# A nanobody against a Campbellbacteria response regulatory domain

The target was a response regulatory domain-containing protein from Candidatus Campbellbacteria.

Target sequence: MKKTILIIEDFAELLRLWKKLLSNEAFVLTAETLQQAEELFQRHKKEIDLIAVDGEVNGPVNNTVILIKKITEEFPSAKILAISGDDNNNKILINAGCGHSVTKPDTWKKIAELLA

Starting nanobody, numbered sequentially along the chain: EVQLVESGGGLVQPGGSLRLSCAASGRTEGILIMGWFRQAPGKGRELVASILVFPDPKYYPDSVEGRFTISRDNAKRMVYLQMNSLRAEDTAVYYCAAYGLNSNGRYRLYWGQGTQVTVSS

Predicted starting complex, target first:
Amino acid sequence: MKKTILIIEDFAELLRLWKKLLSNEAFVLTAETLQQAEELFQRHKKEIDLIAVDGEVNGPVNNTVILIKKITEEFPSAKILAISGDDNNNKILINAGCGHSVTKPDTWKKIAELLA
Amino acid sequence: EVQLVESGGGLVQPGGSLRLSCAASGRTEGILIMGWFRQAPGKGRELVASILVFPDPKYYPDSVEGRFTISRDNAKRMVYLQMNSLRAEDTAVYYCAAYGLNSNGRYRLYWGQGTQVTVSS
């Protein structure tokens, strides 16, 4: 049975290309804004198997920390993958509740690994 | 810190072909995505083709699917757009774009200066 993932990233072309890579393995939900991410999370939270979230979405660095904490509080068993451009930002996202981290170039492989 | 220079634009008849080239220089090792956008008079920029540098999946909007092909030559730091079966609606300034790391370790979108493609009889 295909798993469902939510990918939260503000660059639409990255989302399109990652979705193309992953669609044979998963149902891929994408959000380009924090508002879209919240809406999709609330609508689908019982169905989502993995949430991949960039540390920066149309705002300052690590502006997704509040969303990550909310997900962790509302859905403590959620599997959350932090996406960042450097190790310091990944540590901040891990402290907020992400159980895994990855850099952007390796993201699609890490998602596939976590879904296996 | 990435510089992009397009070439290969020009005047072509409907049904014809053109190949655009984009040379990348500067901080190219951090580039994650390359792409082509176009802007017709009075319109915003729109995506024409994109490619993830590894493992190089490609995306095309419906308006060009089957007619346009993006490709890369990593050794030469080049990206290309092969445009076939050109139509008057394809007339636009075409921009090369790269999404990559800047010197501060943040991802930025970089643009070339554009090359004019005109499809007219």

All structures and binding effects described here, however plausible, were computed rather than measured.

## The CDR2 and CDR3 contacts

The first variant changed S to R at position 50, R to S at 106 and Y to N at 107. In the binder, S50 had hydrogen-bonded to target E13, R106 had grazed target E56 and V61, and Y107 had rested against target K104. Predicted binding was greatly reduced, and no reliable pose emerged to show which substitution was responsible. The starting design remained the parent, the best design so far.

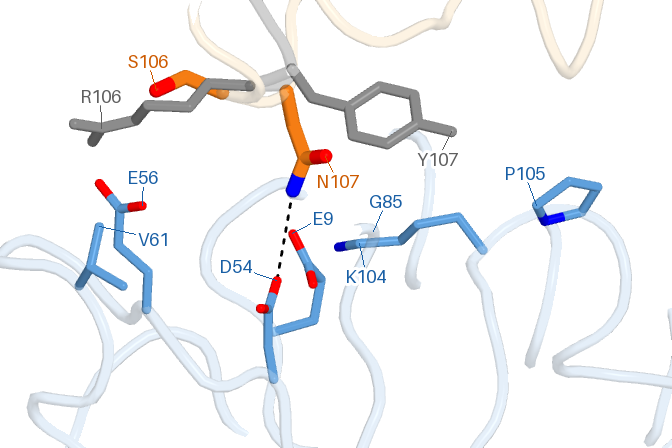
Y to N at 107 and R to S at 106 near target E56, V61 and K104, with old side chains gray, new ones orange and target residues blue. These views use one predicted model apiece and draw its polar contacts as dashes; some don't hold up in repeat predictions, and the text doesn't count them.

Next came I to Y at position 51, F to D at 54, Y to T at 59 and Y to R at 107. The old residues had met target L17 (faintly), W108, R16 and K104, respectively. Predicted binding was again much reduced. Binder D54 formed a salt bridge with target K109, and binder R107 with target D10 and E56, while binder T59 lay against target L17. However, R107 also placed a positive charge near target K104, and binder L32 lost target L14. The new ion pairs perhaps could not offset that repulsion and lost packing.

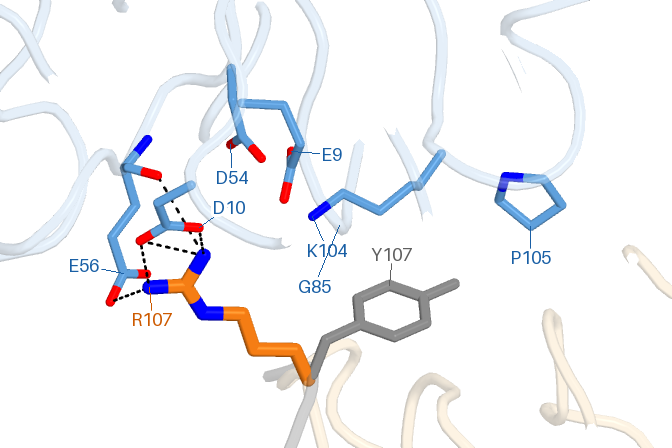
Y to R at 107, with target D10, E56 and K104.

The third variant combined L to G at position 32, P to W at 57, Y to R at 107 and L to I at 109. Binder L32 had lain against target L14, K104 and P105, P57 against target L17 and L21, Y107 against target K104, and L109 against target F11. Predicted binding was sharply reduced, leaving no dependable model. Removing the side chain at 32 or crowding 57 might have contributed.

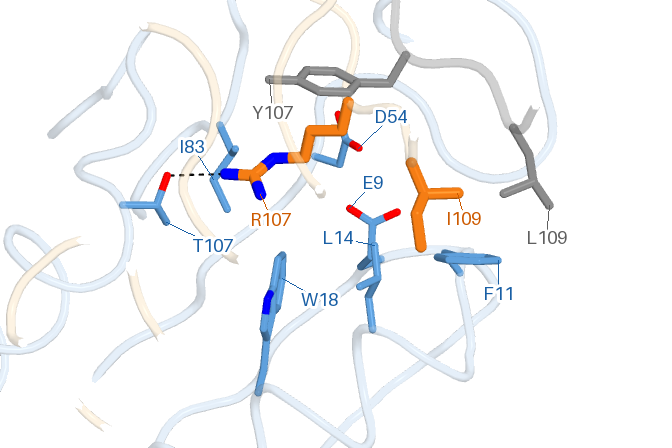
Y to R at 107 and L to I at 109, with target E9, F11 and L14.

The fourth changed P to V at position 57, R to K at 106 and Y to W at 107. Binder P57 had touched target L17 and L21, R106 had skimmed target E56 and V61, and Y107 had met target K104. Predicted binding was improved, and this variant became the parent. Binder V57 lay against target K20 and L21, K106 made no lasting contact, and W107 covered target P105 as well as K104. A broad indole suits a proline ring and the hydrocarbon stem of a lysine, although the gain could not be assigned to one substitution.

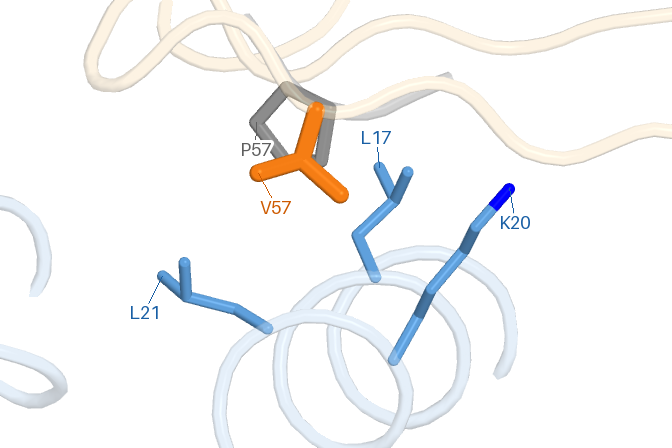
P to V at 57, with target L17, K20 and L21.

## Around target K104 and W108

L to W at position 32 was tested with F to I at 54 and K to N at 106. Binder L32 had contacted target L14, K104 and P105, F54 had leaned on target W108, and K106 had been free. The result was greatly reduced predicted binding. Binder W32 additionally reached target W18, but I54 made no stable contact. Despite some gains elsewhere, binder I33 lost target F11 and L17, and binder P55 lost target L21. The larger ring may have displaced its neighbors.

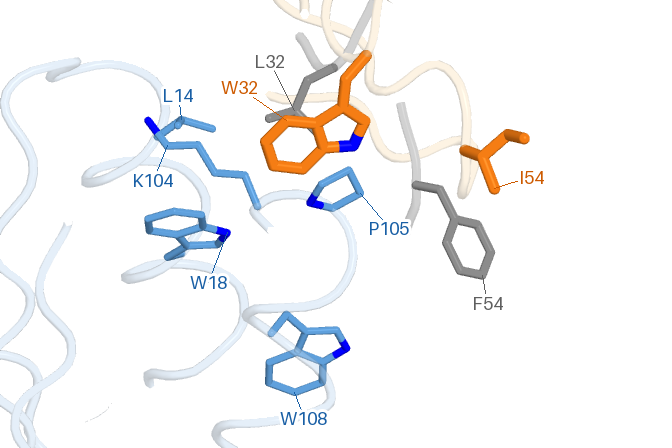
L to W at 32 and F to I at 54, with target L14, W18, K104, P105 and W108.

A single substitution, W to L at position 107, replaced the ring lying across target K104 and P105. Predicted binding was strongly reduced. The leucine met target F11 instead, binder Y99 lost its hydrogen bond to target K104, and binder L32 and I33 lost target L14 and F11, respectively. Hydrophobicity alone was apparently insufficient here, and the broad ring probably helped seat the surrounding residues.

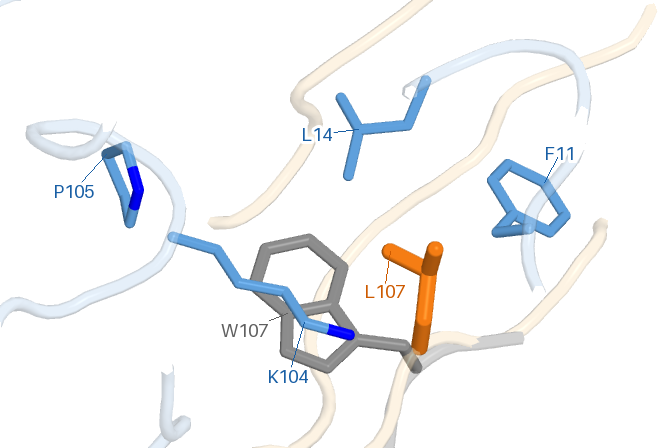
W to L at 107, with target F11, L14, K104 and P105.

## Along the target helix bearing L17

The seventh variant changed L to F at position 52, P to E at 55, Y to E at 59 and W to N at 107. Binder L52 had touched target L17, P55 target L21 and W108, Y59 target R16, and W107 target K104 and P105. Predicted binding was severely reduced, and the placement became uncertain. Putting polar groups against largely nonpolar surfaces was a plausible cause.

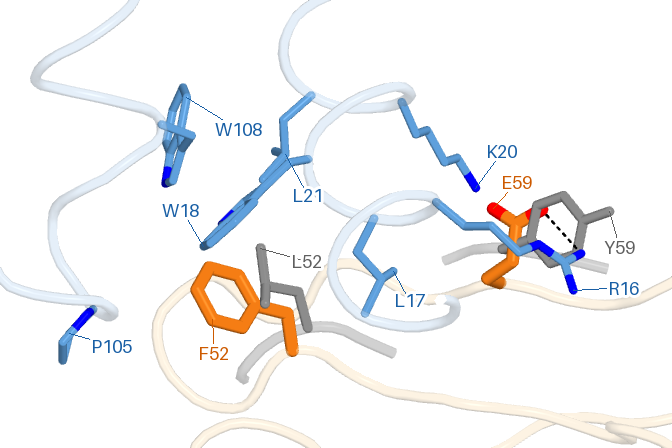
L to F at 52 and Y to E at 59, with target R16, L17, K20 and L21.

Another combined P to V at position 55, Y to D at 59, Y to F at 99 and K to R at 106. Binder P55 had met target L21 and W108, Y59 had met target R16, and K106 had been unengaged. Binder Y99 had rested on target F11 and hydrogen-bonded to target K104. Predicted binding was markedly reduced. Binder V55 kept the proline's partners, and R106 paired with target E56. Binder D59 formed salt bridges with target R16 and K20 but approached the like-charged target E13, while F99 lacked the hydroxyl for the hydrogen bond. Either defect might have outweighed the added ion pairs.

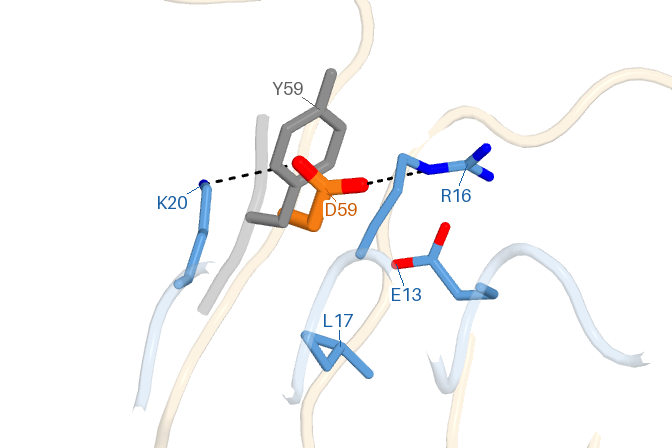
Y to D at 59, with target E13, R16 and K20.

I to V at position 33 shortened a CDR1 side chain that had contacted target F11, L14 and L17. Predicted binding was improved, making this the new parent. The valine kept F11 and L17 but gave up L14, and binder framework residue F37 reached target E13. Removing one carbon may have let the surfaces settle closer together.

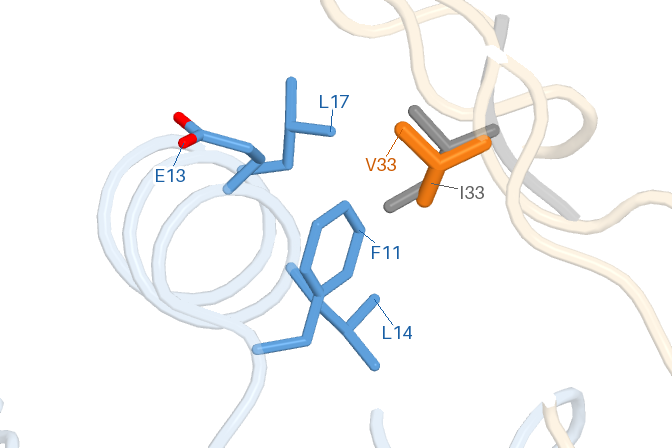
I to V at 33, with target F11, E13, L14 and L17.

## Loop positions away from the target

The tenth variant changed M to L at position 34, D to E at 56, L to E at 101 and G to K at 105. None of the old residues had touched the target consistently. Predicted binding was improved, and all four substitutions were carried forward. The new residues made no regular contact either, while binder V57 gained target L17 and binder F54 left target W108. These contacts did not explain the gain, though an effect on loop shape was possible.

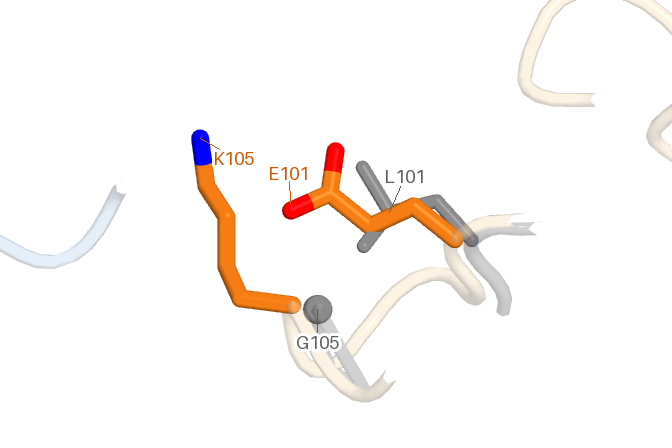
G to K at 105 and L to E at 101, with no target residue near enough to draw.

N to T at position 102 altered another CDR3 residue without a regular partner. Predicted binding was essentially unchanged, and the parent was kept. The threonine likewise stayed clear of the target.

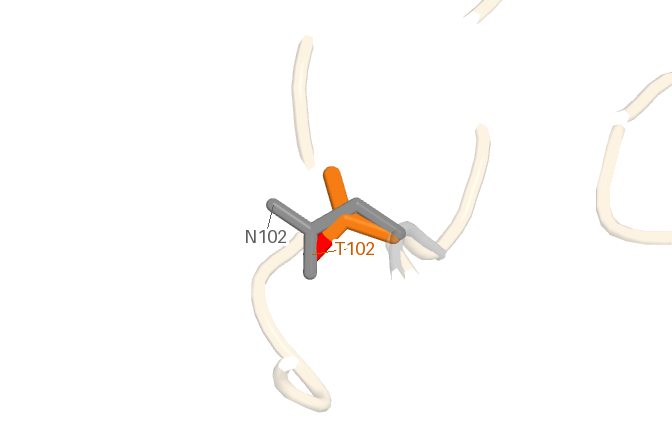
N to T at 102, with no target residue within drawing range.

G to A at position 100 added a methyl group where there had been no lasting contact. This left predicted binding about the same, and the parent stood. The alanine found no partner, and the loop seemed to tolerate it.

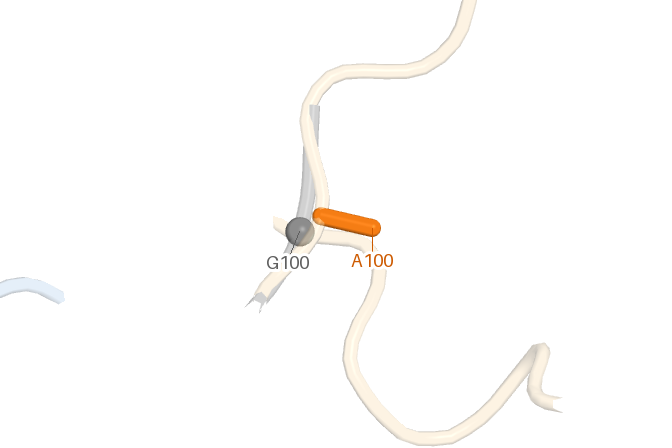
G to A at 100, with no target residue close enough to show.

## The hydrophobic center and the adjoining loop

L to D at position 32 was combined with P to W at 55 and W to Y at 107. Binder L32 and W107 had shared target K104 and P105, with L32 also touching target L14, and P55 had met target L21 and W108. Predicted binding was greatly reduced, without a trustworthy pose. A buried charge at 32 or excess bulk at 55 could have been responsible.

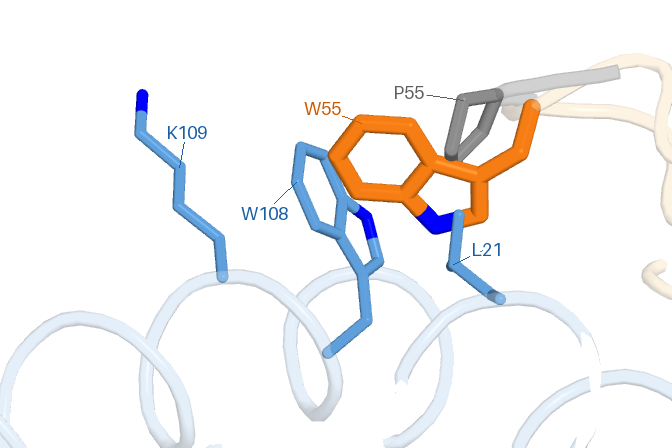
P to W at 55, overlaid on the parent's pose, with target L21, W108 and K109.

The next variant changed V to I at position 33, L to A at 52 and W to L at 107. Binder V33 had contacted target F11 and L17, L52 target L17, and W107 target K104 and P105. Predicted binding was heavily reduced, and no pose was convincing. This agreed with the earlier single substitutions favoring valine at 33 and tryptophan at 107, so the alanine's effect remained unknown.

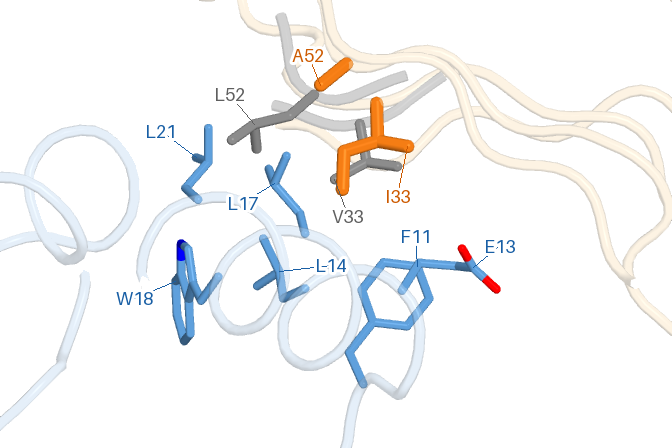
V to I at 33 and L to A at 52, with target F11, L14, L17 and L21.

G to A at position 100 and N to T at 102 were then joined by S to R at 103 and N to S at 104, all at sites without stable target contacts. Predicted binding was effectively unchanged, so the parent stayed. The new residues remained unengaged, and a salt bridge between binder K106 and target E56 brought no evident benefit.

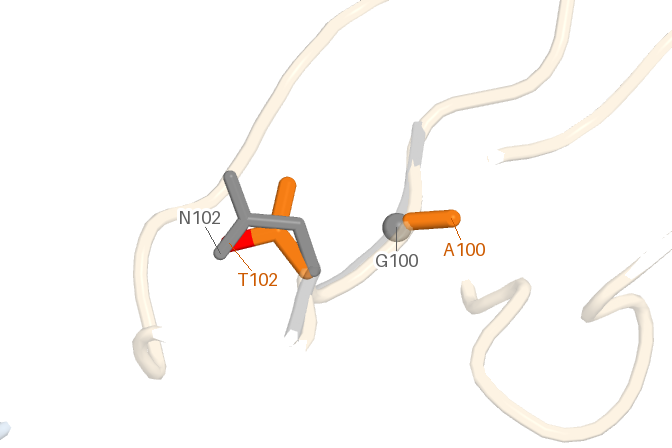
G to A at 100 and N to T at 102, with no target residue near enough to appear.

L to I at position 32 moved the branch point of a side chain touching target L14, K104 and P105. Predicted binding was practically unchanged, and leucine was retained. Isoleucine kept the same partners, suggesting that size and nonpolar character mattered more than exact shape.

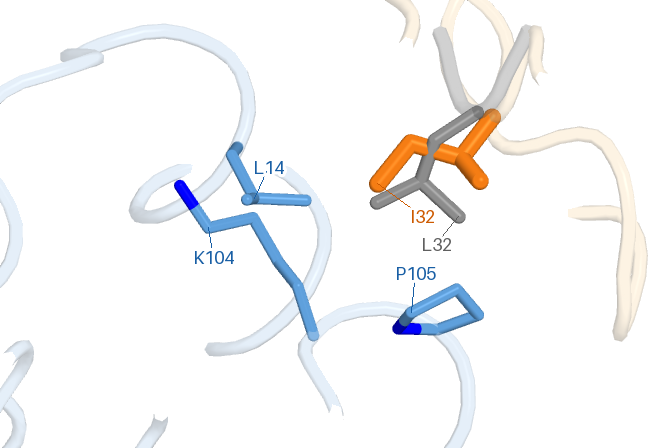
L to I at 32, with target L14, K104 and P105.

Variant seventeen changed V to D at position 33, V to T at 57 and Y to W at 99. Binder V33 had touched target F11 and L17, and V57 target L17, K20 and L21. Binder Y99 had lain on target F11 while hydrogen-bonding to target E9 and K104. Predicted binding was drastically reduced, with no credible pose. Burying an aspartate and removing the tyrosine hydroxyl were both plausible causes.

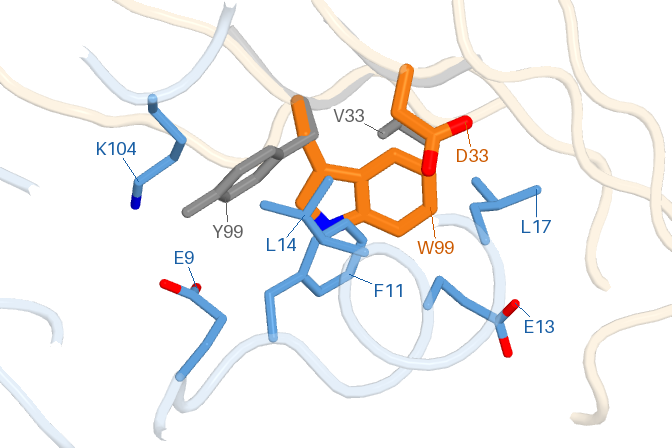
Y to W at 99 and V to D at 33, overlaid on the parent's pose, with target E9, F11, L17 and K104.

## The interface as a whole

The tenth variant was the best overall, with a confidently modelled interface and predicted binding greatly improved over the start. Its substitutions had introduced V33, L34, E56, V57, E101, K105, K106 and W107 into the binder.

Final sequence: EVQLVESGGGLVQPGGSLRLSCAASGRTEGILVLGWFRQAPGKGRELVASILVFPEVKYYPDSVEGRFTISRDNAKRMVYLQMNSLRAEDTAVYYCAAYGENSNKKWRLYWGQGTQVTVSS

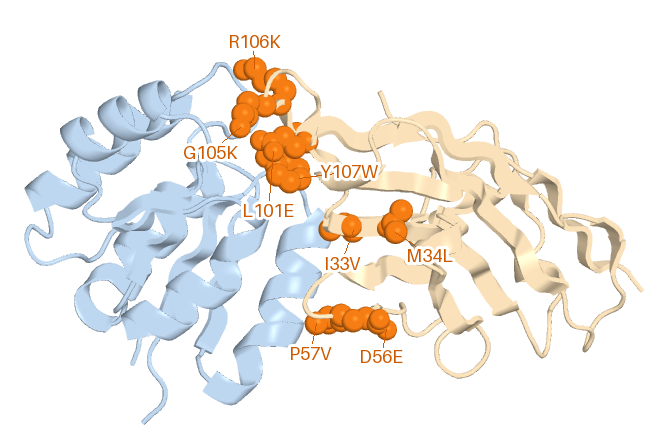
The final complex, with the target pale blue, the binder pale orange and side chains that differ from the start as orange spheres.

The predictions favored nonpolar side chains of well-matched size over target F11, L14, L17 and L21. Single substitutions gave the firmest guidance for the binder: valine rather than isoleucine at 33, leucine or isoleucine at 32, and tryptophan rather than leucine at 107, across target K104 and P105.

Less directly, they favored keeping binder L52, P55, V57 and L109 against the hydrophobic surface, and Y99 with its hydroxyl bonded to target E9 and K104. Binder Y59 against target R16, the K58 backbone bonded to target K20, and framework F37 and L47 against target E13 completed the interface. Binder positions 100 and 102 to 104 tolerated the changes tried.

The predictions argued against charges at binder positions 32, 33 or 55, much larger residues at 32, 55 or 57, and salt bridges placed beside a like charge, although these cautions all came from variants with several substitutions.